Researcher: What is the target, and which part of it does the binder face?

Modeller: It is a type 12 methyltransferase from Alphaproteobacteria, possibly just one domain of it. The site combines a helical stretch (Leu6 to Glu13), the loop from Cys15 to Leu20, nearby Gly25 and Asn27, and strand residues Ile29 to Pro31 and Trp41. It offers greasy and aromatic surface, with charge at Arg9, Glu13 and Arg30.

Researcher: These are the starting sequences.
Target: MELPFLSDRDFFENCPPQTLCSVCGSNEIRPFMLVGDKYYWTCNVCKARILSCKHWLSEEEELKYYQTHQNISSDPAYQKFAAQLALPILDKLVPNSSGLDFGCGPDSALSAILRQHGHNMTLYDPFFFPAKNSLKKTYDFIVCSEAAEHFHQPAKEFKKFNSLLNENGWLGIMTNFQTENARFKNWHYRRDPTHIVFYRKETFEVIGKQFRWTAYFPSRNVVIFQKI
Starting binder, 81 residues: GLTAKERRRVSKFMEYFDEAKRKHPDFTLNLDGPQDESGMSQEEQGHARYLREFFAIIQESAPPGNRPIIADQLKEYIRAR

Modelled complex:
């Protein structure tokens, strides 16, 4: 094997070990890229890019950041953005479905749209709607918009989604998919200090196989799963 | 002797090995040949892969005269635990 690039040497000296992929549980985790002072891992199995835990913000720091970027559910631009997930999942739902908005934030346009279409929405967010009773019942569907990139333990969260979904239930996830490695360094999505996990289409295909969920990709940043 | 940078890397390797051993008391690591992964969990395999790659980096970064010294120190550390 040839010597690693200089940045790879810096990984082993300066980062806590990442021995398993936090998304898929594989031991094939490797150095991916050093961008400025930030170290990123990759998984050779699911292709997720993962910010080293060395750089994770505290809960207090995360909350401060979230509070500076709050959206109002009545804002037309925010509603248009939320529709990118709402519309594809609405195509799958039967009338009067029960849903969980996981990581909903303080004022969810996504839930507002889904309620307007007749669905019953339960809200959960570890900072803004932290009541754990929402996580002790099951749902016909779960939506997870702009949240999965913040997961410290994505595999545990996906396992939780599986347990919270009724048979034949739907899971909709929206997050900006990582695509070209050459763009990663200058990608605005990577620059957000609260973004820990960067998912690819391949990543969601692996997740779907692990849980035996059928995957649909209605757009470049949205995946819809059905639990079978 | 070893340079300050080599000593830092050796110390980091030992720290990471100790963590693996703490989590998995039966964890084994071979630096002289192939790692026998039979009976190892995925997490144990991850530790072994990480540590063996780190060892290769330490060796390749070191002057040839220091390589046996480093290897002997790390192998003795592993054996003693």
């Amino acid at each position: 094997m040839e010597l690693p690039f200089l940045s790879d040497r810096d990984f082993f000296e300066n980062c806590p070990p990442q021995t398993l992929c936090s998304v898929c549980g594989s031991n094939e985790i490797r150095p991916f890229m050093l961008v400025g002072d930030k170290y990123y891992w990759t998984c050779n199995v699911c292709k997720a890019r993962i910010l080293s835990c060395k750089h994770w913000l505290s809960e207090e720091e995360e909350l401060k950041y979230y509070q500076t970027h709050q959206n109002i559910s009545s804002d037309p631009a925010y509603q248009k953005f939320a529709a990118q997930l709402a519309l594809p999942i609405l195509d799958k739902l039967v009338p009067n479905s029960s849903g969980l908005d996981f990581g909903c934030g303080p004022d969810s346009a996504l839930s507002a749209i889904l309620r307007q279409h007749g669905h019953n929405m339960t809200l959960y967010d570890p900072f803004f709607f932290p009541a754990k009773n929402s996580l002790k019942k099951t749902y016909d569907f779960i939506v997870c918009s702009e949240a999965a990139e913040h997961f410290h333990q994505p595999a545990k969260e996906f396992k939780k989604f599986n347990s919270l979904l009724n048979e034949n239930g739907w899971l909709g996830i929206m997050t900006n998919f990582q695509t070209e490695n050459a763009r990663f360094k200058n990608w605005h999505y990577r620059r957000d200090p609260t973004h820990i996990v960067f998912y690819r289409k391949e990543t969601f295909e692996v997740i779907g196989k692990q849980f035996r969920w059928t995957a649909y990709f209605p757009s470049r940043n949205v995946v819809i799963f059905q639990k079978i | 002797g070893l340079t300050a940078k080599e000593r830092r890397r050796v110390s980091k390797f030992m720290e990471y090995f100790d963590e693996a051993k703490r989590k998995h008391p039966d964890f084994t690591l071979n630096l002289d040949g192939p790692q026998d992964e039979s009976g190892m969990s995925q997490e144990e395999q991850g530790h072994a892969r990480y540590l063996r790659e780190f060892f290769a980096i330490i060796q390749e970064s070191a002057p040839p005269g220091n390589r046996p010294i480093i290897a002997d120190q790390l192998k003795e550390y592993i054996r003693a635990r």

Modeller: Two binder helices make the contact. On helix 1, Arg9 pairs with the target's Glu13 and Tyr16 meets Cys15 and Pro17. On helix 2, Gln42 and Gln45 reach Asn27, while Tyr50, Phe54 and Ile57 gather around Phe12. Structures and outcomes alike are computed, not measured: a structure prediction model's scoring of the interface decides each effect on binding.

Researcher: Begin with H47W + F54Y, both on helix 2. How does this mutant compare with the starting design?

Modeller: It ranks better and becomes the reference. His47 touches Thr19 of the target; Trp47 covers Pro17 as well. Phe54 rests on Phe12, and Tyr54 adds contact with Glu13. Larger aromatic surface at 47 may help, though the two mutations aren't separated.

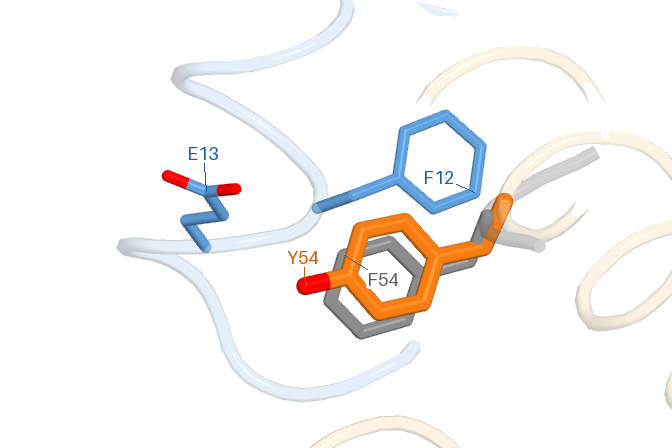
Close-up of F54Y beside target residues Phe12 and Glu13, with the old side chain gray, the new one orange and the target blue. Throughout, dashed lines are the polar contacts of just the one model drawn; some don't hold up in repeat predictions, and the text doesn't count them.

Researcher: Next is K21R + G46A + W47R. Lys21 has no lasting contact, and Gly46 lies close to Thr19 and Asn27.

Modeller: A large predicted loss, so the reference stays. The model finds no trustworthy placement for this mutant, so there are no new contacts to read. Trading aromatic Trp47 for a charged side chain beside Pro17 is a plausible cause, but three changes are mixed here.

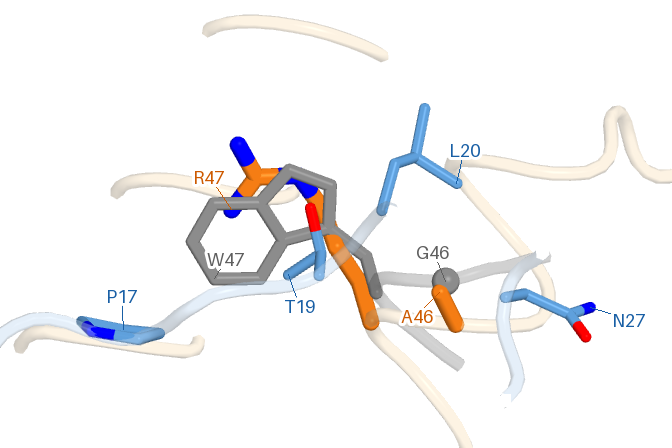
Close-up of G46A and W47R, with target residues Pro17, Thr19, Leu20 and Asn27.

Researcher: What about R9S + E53L, one mutation on each helix?

Modeller: This mutant is predicted to bind more tightly, and both mutations are carried forward. Binder Arg9 has a salt bridge to Glu13 but also sits near the target's own Arg9; Ser9 keeps a hydrogen bond to Glu13. Glu53 gives up a salt bridge with Arg30, while Leu53 still packs against Phe12. Relief of the arginine-arginine repulsion may contribute.

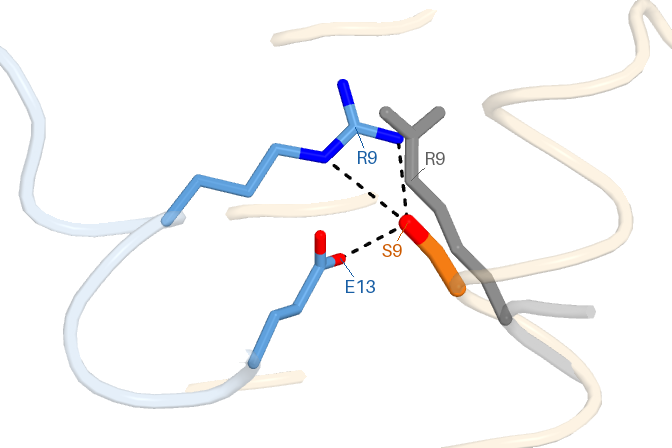
Close-up of R9S, with target residues Arg9 and Glu13.

Researcher: Then Q45S + Y54M, both on helix 2.

Modeller: It ranks worse and is dropped. Ser45 retains the hydrogen bond to Asn27. Met54 still covers Phe12 but loses Tyr54's packing and hydrogen bond to Glu13, probably because methionine has no hydroxyl to offer.

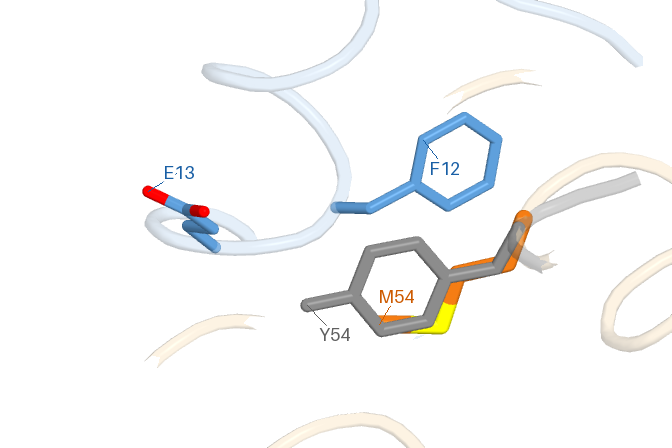
Close-up of Y54M, with target residues Phe12 and Glu13.

Researcher: And E19M + W47Y + Y54F? Glu19 lies at the edge of the site, near Pro17.

Modeller: Computed to be strongly unfavorable; the reference is unchanged. Met19 gains contact with Pro17, while Tyr47 loses it and keeps only Thr19. Phe54 still packs on Phe12 and Glu13 but without the hydrogen bond. That lost polar contact and the smaller ring at 47 could both matter; the mutant can't divide the blame.

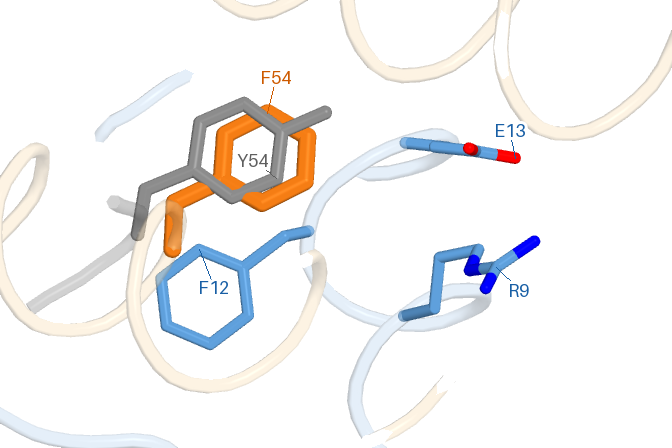
Close-up of Y54F, with target residues Arg9, Phe12 and Glu13.

Researcher: Now Q42F + S61F, which puts an aromatic ring at each position.

Modeller: Expected to reduce affinity, so neither mutation is kept. Gln42 hydrogen-bonds to Asn27 and to the backbone of Gly25; Phe42 only grazes that loop. Phe61 gains packing on Phe5, Leu6 and Arg9, yet the total still falls. A likely reason is that phenylalanine can't replace glutamine's polar contacts.

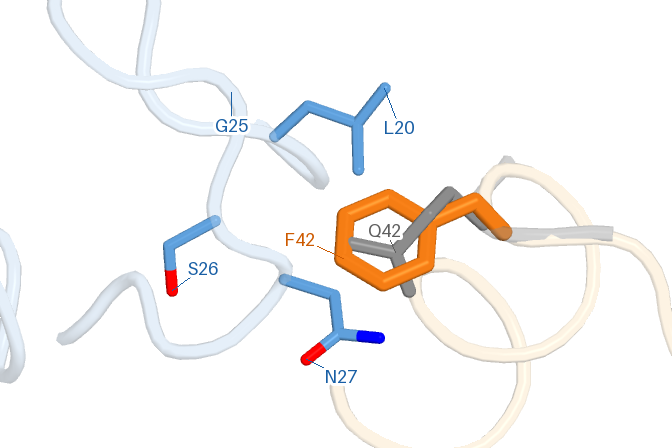
Close-up of Q42F, with target residues Leu20, Gly25, Ser26 and Asn27.

Researcher: G46Q + Y54R makes both side chains longer. What happens?

Modeller: The mutant ranks far worse, and the reference holds. Again the model offers no dependable pose, so the new side chains can't be assigned contacts. Arginine would lack the aromatic ring that Tyr54 lays on Phe12, which may be part of it, but Gln46 changes at the same time.

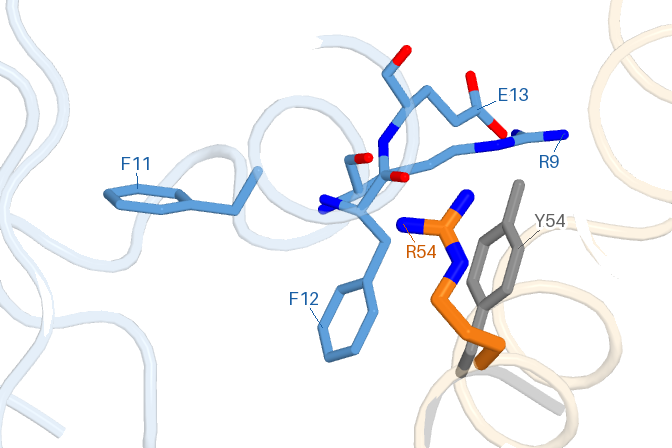
Close-up of Y54R laid onto the earlier design's pose, with target residues Arg9, Phe11, Phe12 and Glu13.

Researcher: Consider E43P + Y50W. Tyr50 sits at the center of the site, touching Phe12, Pro17, Gln18, Thr19 and Trp41.

Modeller: A predicted loss; both mutations are discarded. Trp50 touches the same five residues, and Pro43 even gains packing on Leu20. Tyr16, however, loses its hydrogen bond to the backbone of Cys15. Proline fits poorly inside a helix, which may explain the drop, though the bulkier Trp50 isn't cleared.

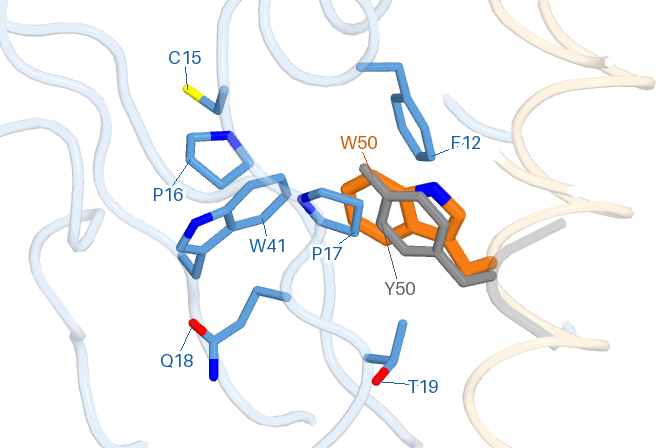
Close-up of Y50W, with target residues Phe12, Cys15, Pro16, Pro17, Gln18, Thr19 and Trp41.

Researcher: S9K + L53A puts a positive charge back at 9 and shortens 53.

Modeller: It is predicted to bind much more weakly, and the reference remains. Lys9 forms a salt bridge with Glu13, but Lys5 and Tyr16 lose packing on Arg9 and Phe12 respectively. Ala53 touches Pro4 and Phe12 with less greasy surface than Leu53, a possible reason. So the extra salt bridge doesn't rescue this pair.

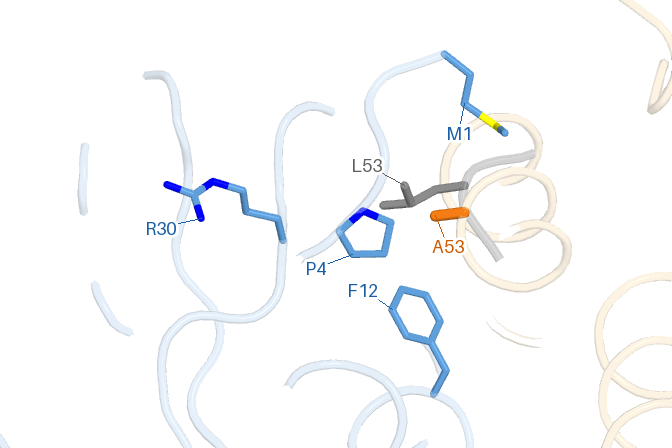
Close-up of L53A, with target residues Met1, Pro4, Phe12 and Arg30.

Researcher: How does E6D + Y50N fare?

Modeller: Worse than the reference, so it goes no further. Asp6 picks up a salt bridge with the target's Arg9. Asn50 hydrogen-bonds to the backbone of Gln18 but loses packing on Thr19 and Trp41, and Tyr54 loses Glu13. Losing the aromatic ring at 50 is the likeliest cost.

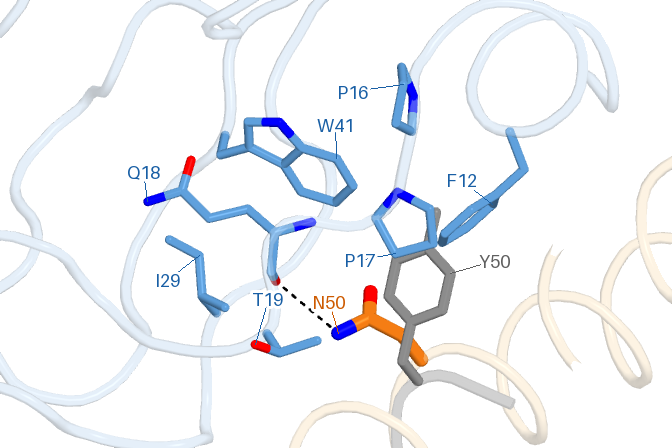
Close-up of Y50N, with target residues Phe12, Pro16, Pro17, Gln18, Thr19, Ile29 and Trp41.

Researcher: And S9D + Y50R, with a charge at each position?

Modeller: Another large predicted loss, and nothing is kept. No reliable pose emerges. Asp9 would put a negative charge near Glu13, and Arg50 would bring charge into a largely greasy pocket; either could hurt.

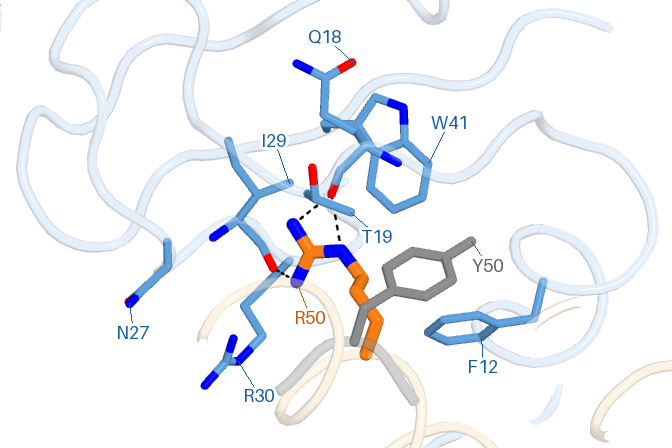
Close-up of Y50R, with target residues Phe12, Gln18, Thr19, Asn27, Ile29, Arg30 and Trp41.

Researcher: K5E + Y16W changes two helix 1 residues. Lys5 lies against the target's Arg9.

Modeller: It ranks better and becomes the new reference. Glu5 turns a like-charge contact into a salt bridge with Arg9, a sensible source of the gain. Trp16 still packs on Pro17 and hydrogen-bonds to the backbone of Phe12, but gives up the bond to Cys15, so its own share is unclear.

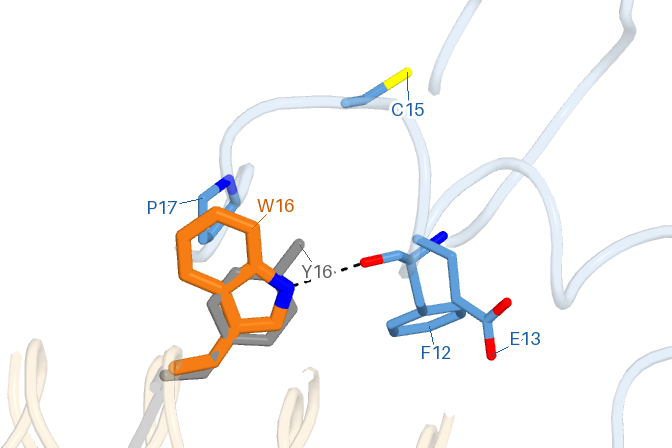
Close-up of Y16W, with target residues Phe12, Glu13, Cys15 and Pro17.

Researcher: Now M14R + Q45M + Q59M. Only Gln45 has a clear contact, its hydrogen bond to Asn27.

Modeller: A predicted gain, and all three are carried forward. The contacts don't account for it: Met45 loses the hydrogen bond, and positions 14 and 59 have no lasting contact before or after. Gln42 does gain packing on Leu20.

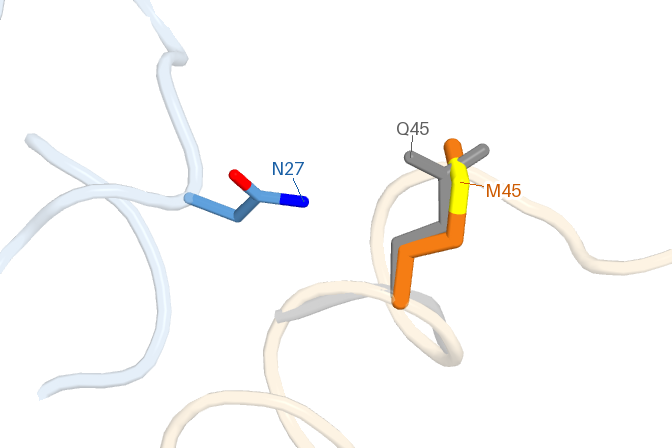
Close-up of Q45M, with target residue Asn27.

Researcher: R49A + Y50F trims both side chains. Arg49 packs on Asn27 and Glu28.

Modeller: Computed to be favorable, and both join the reference. Ala49 keeps only Asn27, and Phe50 keeps Phe12, Pro17 and Thr19 but not Gln18 or Trp41. Fewer contacts with a better rank isn't explained by the list; a less polar surface may suit this greasy patch.

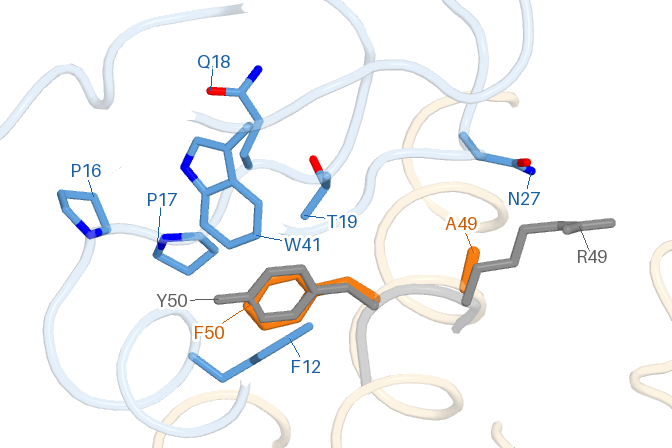
Close-up of Y50F and R49A, with target residues Phe12, Pro16, Pro17, Gln18, Thr19, Asn27 and Trp41.

Researcher: What of F50V + E60L?

Modeller: It ranks far worse, and the reference stands. Leu60 gains packing on Phe5, but Val50 has only faint contact with Phe12, Gln18 and Thr19 and loses Pro17. Valine is probably too small, and not aromatic, for this spot.

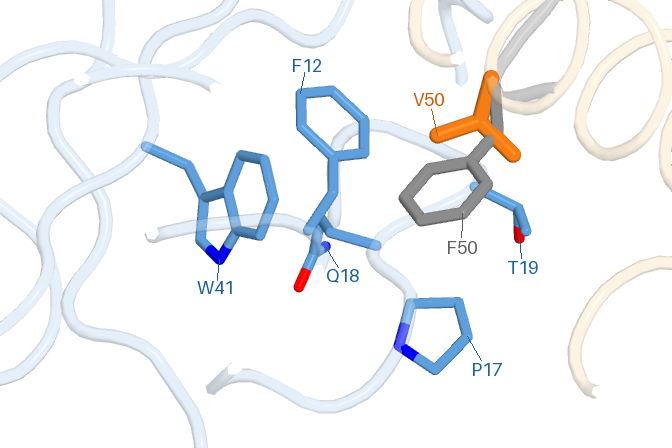
Close-up of F50V, with target residues Phe12, Pro17, Gln18, Thr19 and Trp41.

Researcher: Which design comes out on top?

Modeller: The mutant that brought in R49A + Y50F, with every mutation kept before it. It ranks far better than the starting design, and its interface is predicted with confidence.
Best design: GLTAEERRSVSKFREWFDEAKRKHPDFTLNLDGPQDESGMSQEEMGWAAFLRLYFAIIMESAPPGNRPIIADQLKEYIRAR

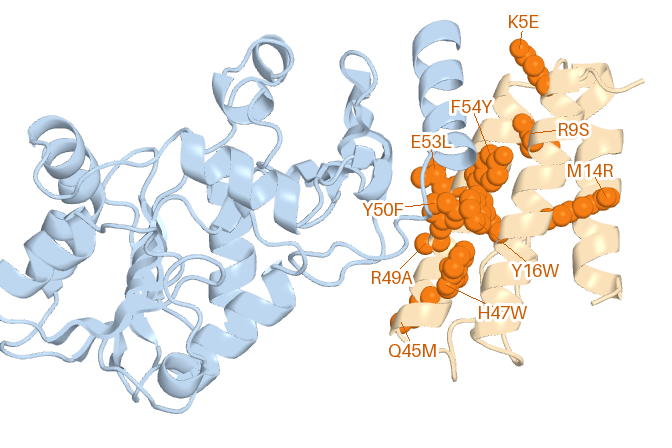
The whole complex, target pale blue and binder pale orange, with side chains that differ from the start as orange spheres.

Researcher: So what does this target want from a binder?

Modeller: The predictions favor an aromatic, greasy core on helix 2. Position 50 wants a phenylalanine or tyrosine ring against Phe12 and Pro17; asparagine, arginine, valine and, beside a proline mutation, tryptophan all sit in weaker mutants. Position 47 favors tryptophan over Pro17 and Thr19, and 53 favors leucine on Phe12. Position 54 favors tyrosine, which pairs a ring on Phe12 with a hydrogen bond to Glu13.

Around that core, polar contacts need matching. Gln42 suits the Gly25 and Asn27 loop, Glu5 suits the target's Arg9, and Ser9 does better beside Glu13 than the charged residues tried. Avoid charge at 47, 50 and 54, and proline at 43. Most of these mutations came in combination, so the individual lessons are tentative, and those for 14, 45, 49 and 59 most of all.